The target is an ArsR family transcriptional regulator from Halobacteriales.

Target sequence: MCCCTEQTYRDWESQLDDLTPSAKFVYTVLEYEGPLTQKTLAEETRLSQRSVRSALSDLTEAGLVEERIYPADARQRLYALDTE

Starting antibody Fv, numbered sequentially along each chain: VH: EVQLQQSGAELVKPGASVKLSCTASGFTYTSQNMHWVKQRPEQGLEWIGRILDDIGSTRYDPKFQGKATITADTSSNSAYLQVSSLTSEDTAVYYCARFEILQFALLYWGQGTSVTVSS VL: DIQMTQTTSSLSASLGDRVTISCRASQDVRNRLNWYQQKPDGTVKLLIYYADKLESGVPSRFSGSGSGTDYSLTISNLEQEDVATYFCQQSYSKLLTFGGGTKLEIK

Here is the predicted structure of the unmutated complex.
Amino acid sequence: MCCCTEQTYRDWESQLDDLTPSAKFVYTVLEYEGPLTQKTLAEETRLSQRSVRSALSDLTEAGLVEERIYPADARQRLYALDTE
Amino acid sequence: EVQLQQSGAELVKPGASVKLSCTASGFTYTSQNMHWVKQRPEQGLEWIGRILDDIGSTRYDPKFQGKATITADTSSNSAYLQVSSLTSEDTAVYYCARFEILQFALLYWGQGTSVTVSS
Amino acid sequence: DIQMTQTTSSLSASLGDRVTISCRASQDVRNRLNWYQQKPDGTVKLLIYYADKLESGVPSRFSGSGSGTDYSLTISNLEQEDVATYFCQQSYSKLLTFGGGTKLEIK
């Protein structure tokens, strides 16, 4: 699944202009739901694990997302919007 | 095909609590959300809150904070709504619904569970 | 908390009519505005999402419009099966809120 609705991104595009549609969509989900694991992101967005990983890499490189330890299971990572 | 099946009607006494269930089927995975919506007789729909069932994260409308408790059991594909300290204001039909991020909307709805609080 | 207002609580119309149901948000909801149909038996389904997108399987006589704080649902060529209560709902906020509903009857 590579298609996100253009309506999902309309209000946010000015801040995310250089990102792929998948990265914009992942950003929007994290903003709306709060910190999530890669597994949950893939399931909610219907993106492949590879697409989610690529989107998270792009968002982290852009300084928009940070990786955190998942308190319930330290072998997993939570991804959250960078609050600054 | 996605279906949300809710537990049967409840007749309960004031001051008691009730726990309603919603079981999902037709999903390939169960780490998604469950939302709960209240409708009093001849009234509109009120969003109560939701759970992200994989991580147990909950969010509630402030009007239901302390009144409603949402839980989930991912092994049974079920979510639960507990309503405590029941009064006549809690007499309502309660719906479960699944939120779909692609539409940013409640796409799948249960059939509703009627709760009657008799004085 | 975003308040959603449907000032018309009930509406009567004839078969074949075109009806419009209005919804106003207390602040800009950036087109994250949905419409639901609740049939008399209690069955609820999504009709419109993102203000103007028709959900799969919904008849094309339903349409949505609007932006900012003012949104509308239009039903053209009204049919008997359209007897229902129609709710708007915003999903811009993390706290979802519904309008009060507009009950549509066929006279």
């Amino acid at each position: 699944m590579c298609c996100c609705t253009e309506q999902t991104y309309r209000d946010w595009e000015s801040q995310l202009d250089d990102l792929t549609p998948s990265a914009k969509f992942v950003y929007t989900v994290l903003e709306y739901e709060g910190p999530l694991t890669q597994k949950t992101l893939a399931e909610e967005t219907r993106l492949s694990q590879r697409s989610v990983r690529s989107a998270l890499s792009d968002l982290t490189e852009a300084g928009l997302v940070e990786e955190r330890i998942y308190p319930a299971d330290a072998r997993q990572r939570l991804y959250a919007l960078d609050t600054e | 095909e996605v279906q949300l099946q809710q537990s049967g009607a409840e007749l309960v006494k004031p001051g008691a609590s009730v726990k309603l269930s919603c079981t999902a089927s037709g999903f390939t995975y169960t780490s998604q959300n469950m939302h709960w919506v209240k409708q009093r007789p001849e009234q509109g729909l009120e969003w109560i809150g939701r759970i992200l069932d994989d991580i147990g994260s909950t969010r509630y409308d402030p009007k239901f904070q302390g009144k409603a408790t949402i839980t989930a059991d991912t092994s049974s594909n079920s979510a639960y709504l507990q309503v405590s300290s029941l009064t006549s204001e809690d007499t309502a039909v309660y719906y479960c619904a699944r939120f779909e991020i692609l539409q940013f909307a409640l796409l799948y709805w249960g059939q509703g569970t009627s709760v009657t609080v008799s004085s | 908390d975003i308040q959603m207002t449907q000032t018309t609580s009930s509406l009567s119309a004839s078969l074949g009519d075109r009806v419009t149901i209005s919804c106003r948000a207390s602040q800009d909801v950036r087109n994250r505005l949905n419409w639901y149909q609740q049939k008399p038996d209690g069955t609820v389904k999504l009709l419109i999402y993102y203000a103007d997108k028709l959900e799969s399987g919904v008849p094309s006589r339903f349409s949505g419009s609007g932006s900012g704080t003012d949104y509308s649902l239009t039903i053209s060529n009204l049919e008997q099966e359209d007897v229902a209560t129609y709710f708007c709902q915003q999903s811009y906020s993390k706290l979802l809120t519904f309008g009060g509903g507009t009950k549509l009857e066929i006279k």

All structures and outcomes here come from comparing computed models, and none has been measured.

Problem: Light S91, in CDR-L3, hydrogen-bonds to target Y32 through its backbone. Is S91V predicted to be harmful or helpful?

Solution: Harmful. The complex can no longer be modelled with confidence. Valine keeps the backbone groups, but its branched side chain may shift the loop that presents them. The starting design remains the baseline.

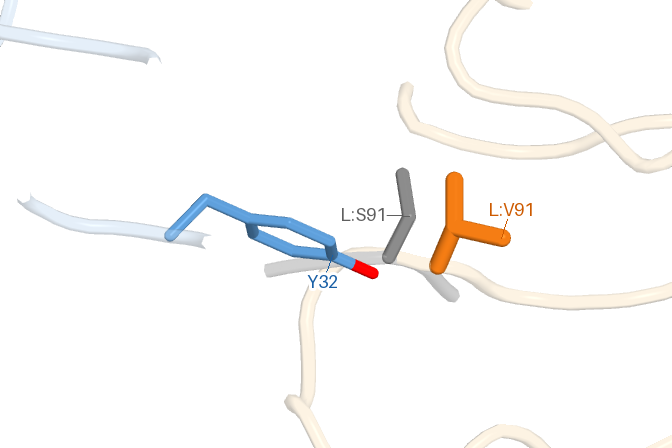
Light S91V beside target Y32, with the old side chain gray, the new one orange and target residues blue. These views use one predicted model apiece and draw its polar contacts as dashes; the discussion ignores those that don't recur across predictions.

Problem: In CDR-H2, heavy L52 rests against target E33, heavy D54 hydrogen-bonds to target T40, and heavy I55 meets target Y70. Claim: L52D+D54S+I55L improves predicted binding. Agree or disagree?

Solution: Disagree; it fares worse, with no reliable binding arrangement. An aspartate beside target E33 could be repelled, but the three changes cannot be judged separately.

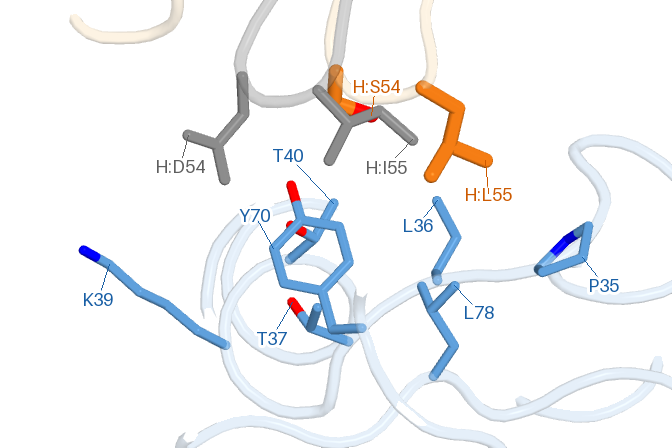
Heavy D54S and I55L near target L36, K39, T40 and Y70.

Problem: Heavy L102, in CDR-H3, lies against target F25 and R46. Does L102F help or harm predicted binding?

Solution: It harms it, leaving the docking uncertain. Phenylalanine is also hydrophobic, but its rigid ring may be too large for this space.

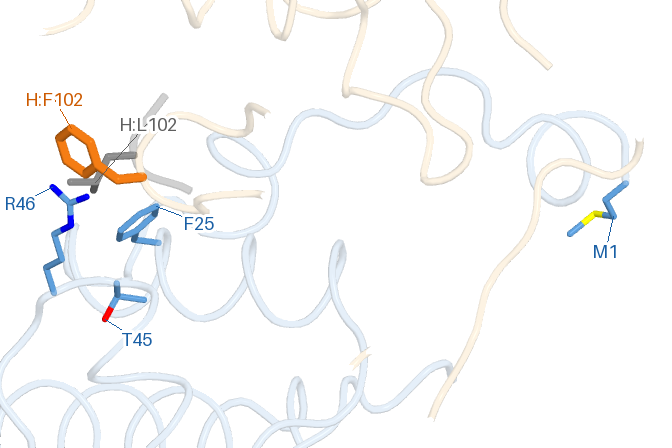
Heavy L102F near target F25, T45 and R46.

Problem: Light L96, in CDR-L3, only grazes target Y32. Would L96G be expected to raise or lower binding relative to the baseline?

Solution: Lower it, most likely, and no dependable complex emerges. Despite its slight contact, leucine may brace the loop, whereas glycine leaves a gap and loosens the backbone.

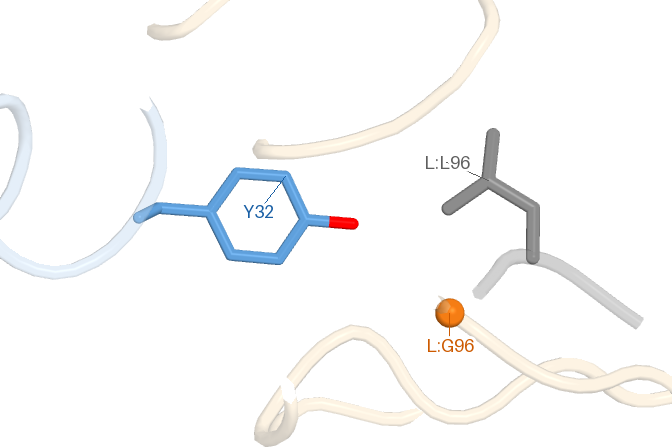
Light L96G beside target Y32.

Problem: Light K94, in CDR-L3, leans on target E31. Does K94V improve the modelled fit?

Solution: No, predicted binding worsens, and the antibody's placement becomes doubtful. Valine lacks lysine's reach and positive charge, both of which probably suit this acidic spot.

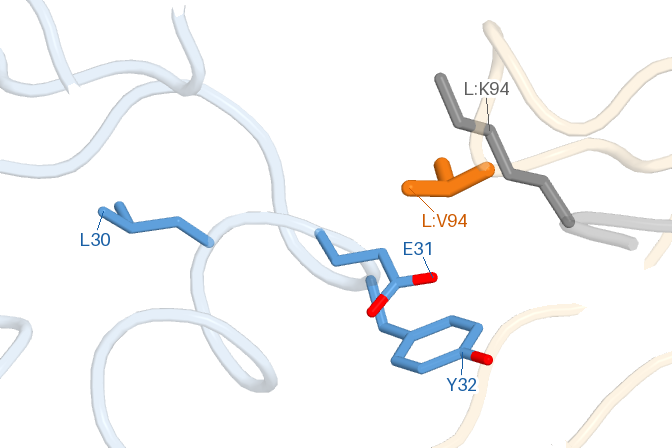
Light K94V near target L30, E31 and Y32.

Problem: Light S93, also in CDR-L3, makes a backbone hydrogen bond to target Y32. Is S93W predicted to be harmful or helpful?

Solution: Harmful, with no trustworthy pose from which to read contacts. A bulky ring may disturb the loop shape that the backbone bond requires.

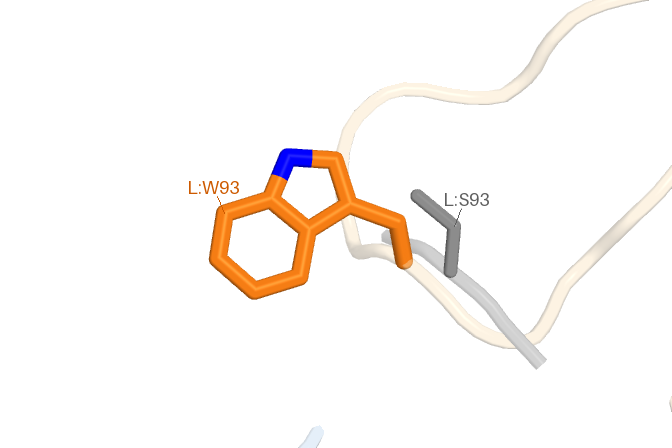
Light S93W, with no target residue near enough to draw.

Problem: Light S93, with its backbone bond to target Y32, now becomes the flexible methionine. Claim: S93M is predicted to bind better than the baseline. Agree or disagree?

Solution: Disagree; it does worse, and the docking is again unresolved. Both replacements are larger and more hydrophobic than serine, suggesting that a small polar residue suits this position.

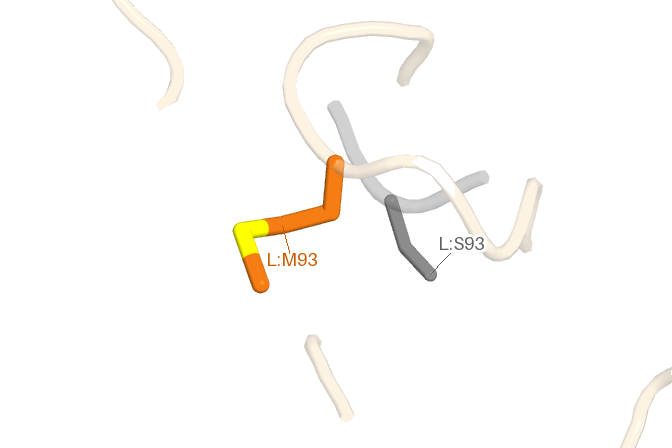
Light S93M, with no target residue in range.

Problem: Light L33, in CDR-L1, has no lasting contact with the target. Does L33F help or harm predicted binding?

Solution: It helps, and becomes the baseline. The phenylalanine makes no regular contact either, yet heavy T30 gains a hydrogen bond to target K39, and the heavy D54 backbone gains one to target Y70. The effect seems indirect, perhaps through packing within the antibody.

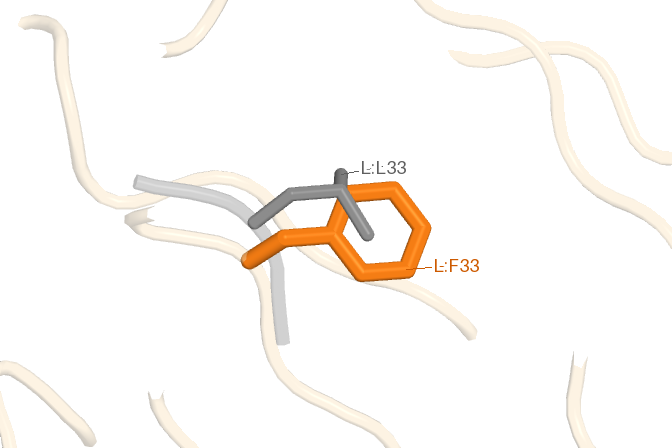
Light L33F, with no target residue close by.

Problem: Heavy S31, in CDR-H1, touches target T40 and hydrogen-bonds to target E43 through both side chain and backbone. Would S31D be expected to raise or lower binding?

Solution: Lower it, by a large margin, and the modelled pose becomes unreliable. Aspartate brings negative charge toward target E43 and E44, probably replacing a hydrogen-bond donor with a source of repulsion.

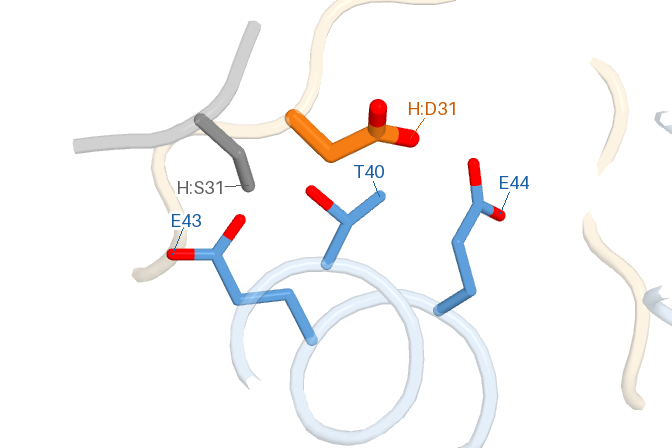
Heavy S31D near target T40, E43 and E44.

Problem: Light R30, in CDR-L1, just brushes target D11. Does R30G improve the modelled fit?

Solution: Yes, predicted binding improves, and the change joins the baseline. Glycine makes no consistent contact, while light K94 now also lies against target Y32. Removing a long, marginally engaged side chain may let the light chain settle better.

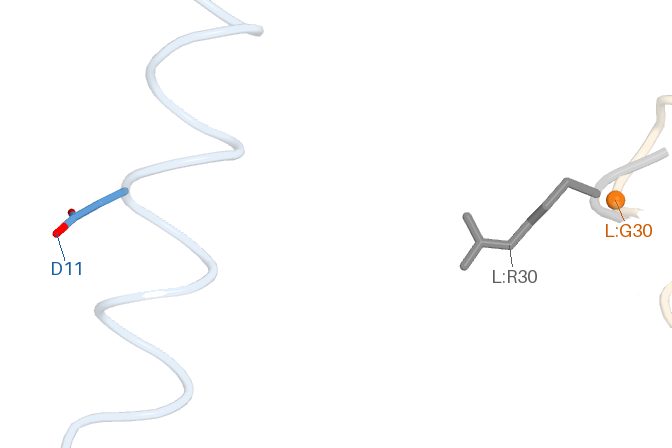
Light R30G near target D11.

Problem: Heavy L102 still sits against target F25 and R46. Is L102N predicted to be harmful or helpful?

Solution: Harmful. Asparagine keeps touching target F25 and hydrogen-bonds to the backbone of target T45, but loses the contact with target R46. The polar bond apparently does not repay the loss of leucine's nonpolar surface.

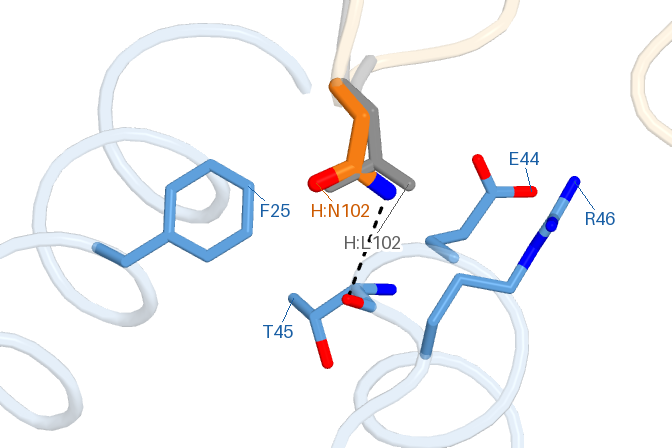
Heavy L102N among target F25, E44, T45 and R46.

Problem: Heavy R50, in CDR-H2, forms a salt bridge with target E33 and hydrogen-bonds to its backbone. Claim: R50K improves predicted binding. Agree or disagree?

Solution: Agree, and it becomes the baseline. Lysine gives up the backbone bond but keeps the salt bridge. Heavy S31 gains a hydrogen bond to target E44, while heavy N33 now bonds to target E33 and touches target E44. The slimmer cation may leave room for CDR-H1 to approach these glutamates.

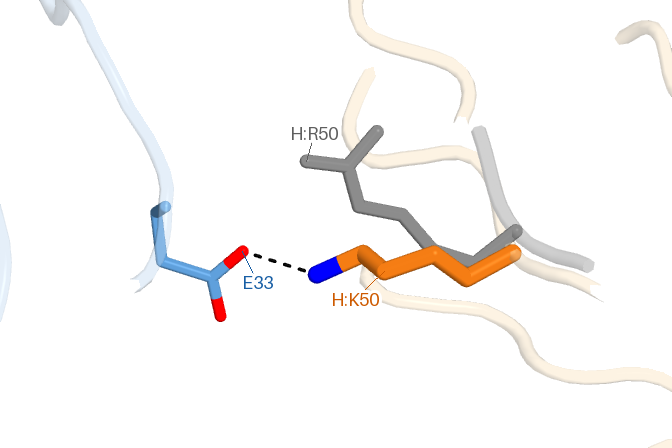
Heavy R50K beside target E33.

Problem: Heavy L102, still contacting target F25 and R46, is next changed to threonine. Does L102T help or harm predicted binding?

Solution: It harms it. Threonine reaches only target F25, and heavy S31 and L52 lose their packing against target E44. Heavy R98 also moves away from the like-charged target R46, evidently without compensating. Threonine is probably too short and polar to stand in for leucine.

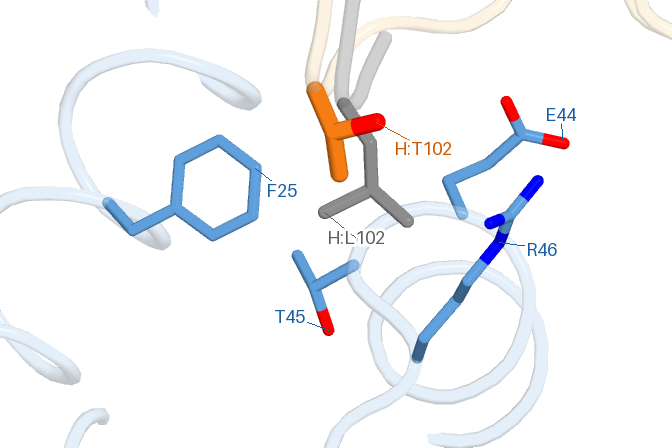
Heavy L102T among target F25, E44, T45 and R46.

Problem: Heavy S31 now hydrogen-bonds to target E43 and E44 and nestles against the latter. Would S31K be expected to raise or lower binding?

Solution: Lower it, most likely. Despite its complementary charge, lysine holds no stable contact. Heavy D54 picks up target L36, but heavy Y29, T30 and L52 lose contacts with target R46, K39 and E44, respectively. Since aspartate also does worse, the site seems to favor a small, uncharged residue.

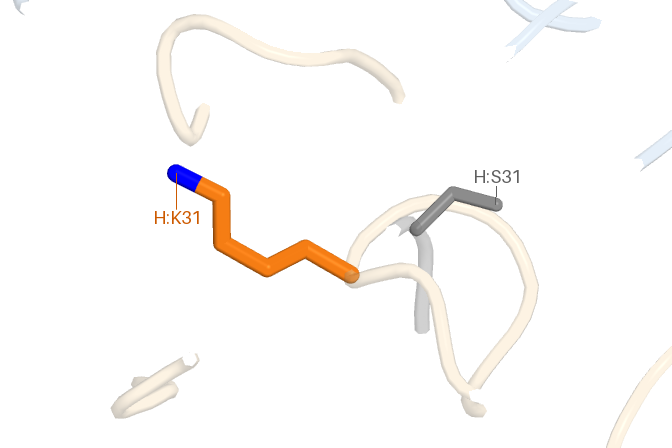
Heavy S31K, with the old binder overlaid on the new pose and no target residue near enough to draw.

Problem: Heavy K50 pairs with target E33, heavy L52 touches target L36, T40 and E44, and heavy L102 meets target F25 and R46. Does K50R+L52I+L102T improve the modelled fit?

Solution: No, predicted binding worsens. Arginine keeps the salt bridge and regains the bond to the target E33 backbone. Isoleucine touches target E33 and L36, and threonine touches target F25 and T45. Heavy T30 loses its bond to target K39, and heavy S31 lets go of target E44. Arginine and threonine have each fared worse individually, so this trial says little about isoleucine.

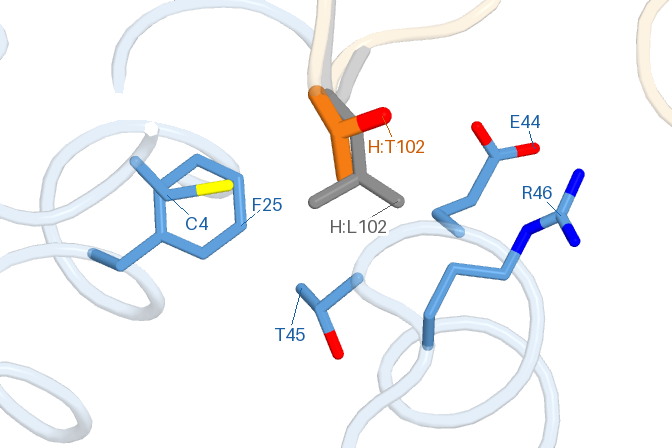
Heavy L102T near target F25, E44, T45 and R46, with the old binder overlaid on the new pose.

Problem: Heavy F104, in CDR-H3, lies against target T28 and Y32. Is F104M predicted to be harmful or helpful?

Solution: Harmful. Methionine keeps target Y32 but loses target T28. A flat aromatic ring probably covers this helix surface better than a narrow, flexible chain.

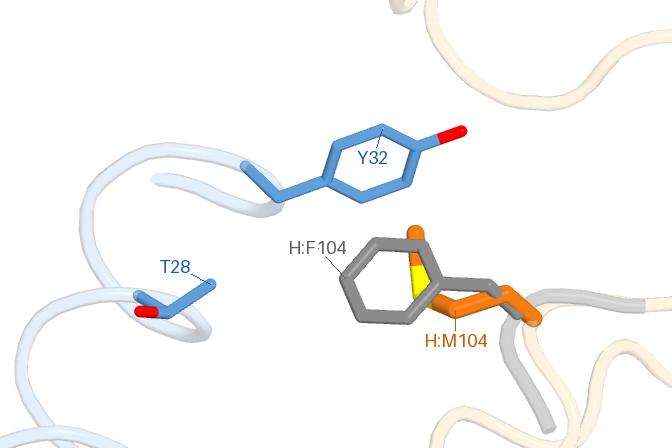
Heavy F104M beside target T28 and Y32.

Problem: Heavy L52 contacts target L36, T40 and E44, while heavy G56 in CDR-H2 and heavy A105 in CDR-H3 have no regular target partners. Claim: L52I+G56S+A105S improves predicted binding. Agree or disagree?

Solution: Agree, and all three changes enter the baseline. Isoleucine keeps leucine's contacts and adds target E33, while neither serine engages the target steadily. Closer packing or altered loop shape could be responsible, but no single change can take the credit.

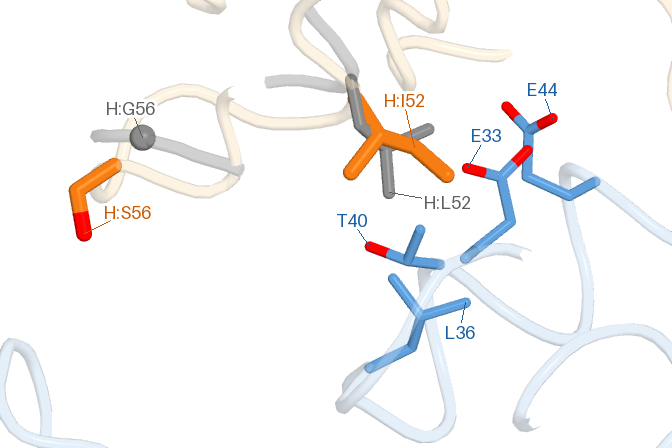
Heavy L52I and G56S near target E33, L36, T40 and E44.

Problem: Heavy D53, in CDR-H2, has no persistent target contact. Does D53T help or harm predicted binding?

Solution: Neither, really, so the baseline stands. Threonine also stays clear of the target. Heavy S31 loses hydrogen bonds to target E43 and E44, and the contacts do not explain why this costs so little.

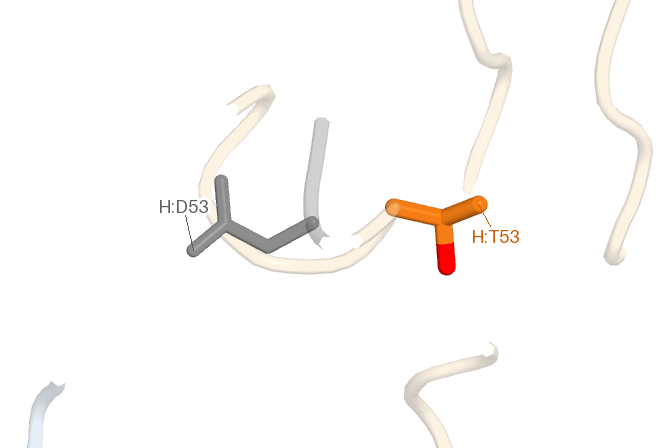
Heavy D53T, with the old binder overlaid on the new pose and no target residue in range.

The best design carries light R30G+L33F and heavy R50K+L52I+G56S+A105S. It is predicted to bind far better than the starting antibody, with a confidently modelled interface.

Final sequence: VH: EVQLQQSGAELVKPGASVKLSCTASGFTYTSQNMHWVKQRPEQGLEWIGKIIDDISSTRYDPKFQGKATITADTSSNSAYLQVSSLTSEDTAVYYCARFEILQFSLLYWGQGTSVTVSS VL: DIQMTQTTSSLSASLGDRVTISCRASQDVGNRFNWYQQKPDGTVKLLIYYADKLESGVPSRFSGSGSGTDYSLTISNLEQEDVATYFCQQSYSKLLTFGGGTKLEIK

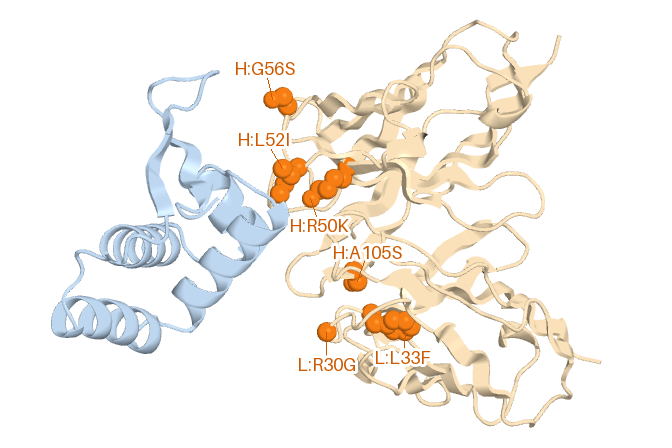
The final complex, with the target pale blue, the binder pale orange and side chains that differ from the start as orange spheres.

The predictions favor a binder that surrounds target Y32 with nonpolar surface and backbone hydrogen bonds. Heavy F99, I101 and F104 supply packing, with the ring at heavy 104 preferred to methionine. Light S91 and S93 bond through their backbones and do best as serines, supported by light L96 and by light K94, which reaches target E31. Against target F25 and R46, leucine at heavy 102 outperforms both a larger ring and smaller polar residues, while heavy E100 pairs with the arginine's charge.

The acidic patch of target E33, E43 and E44 appears to want closely fitted partners: lysine at heavy 50, a salt bridge from heavy R98, and small neutral hydrogen-bonding residues at heavy 30, 31 and 33. Aliphatic residues at heavy 52 and 55 cover target L36, T40 and Y70. Outside the direct contacts, the models favor glycine at light 30 and phenylalanine at light 33. They disfavor bulkier replacements for the CDR-L3 serines, trimming light 94 or 96, and either charge at heavy 31, above all a negative one.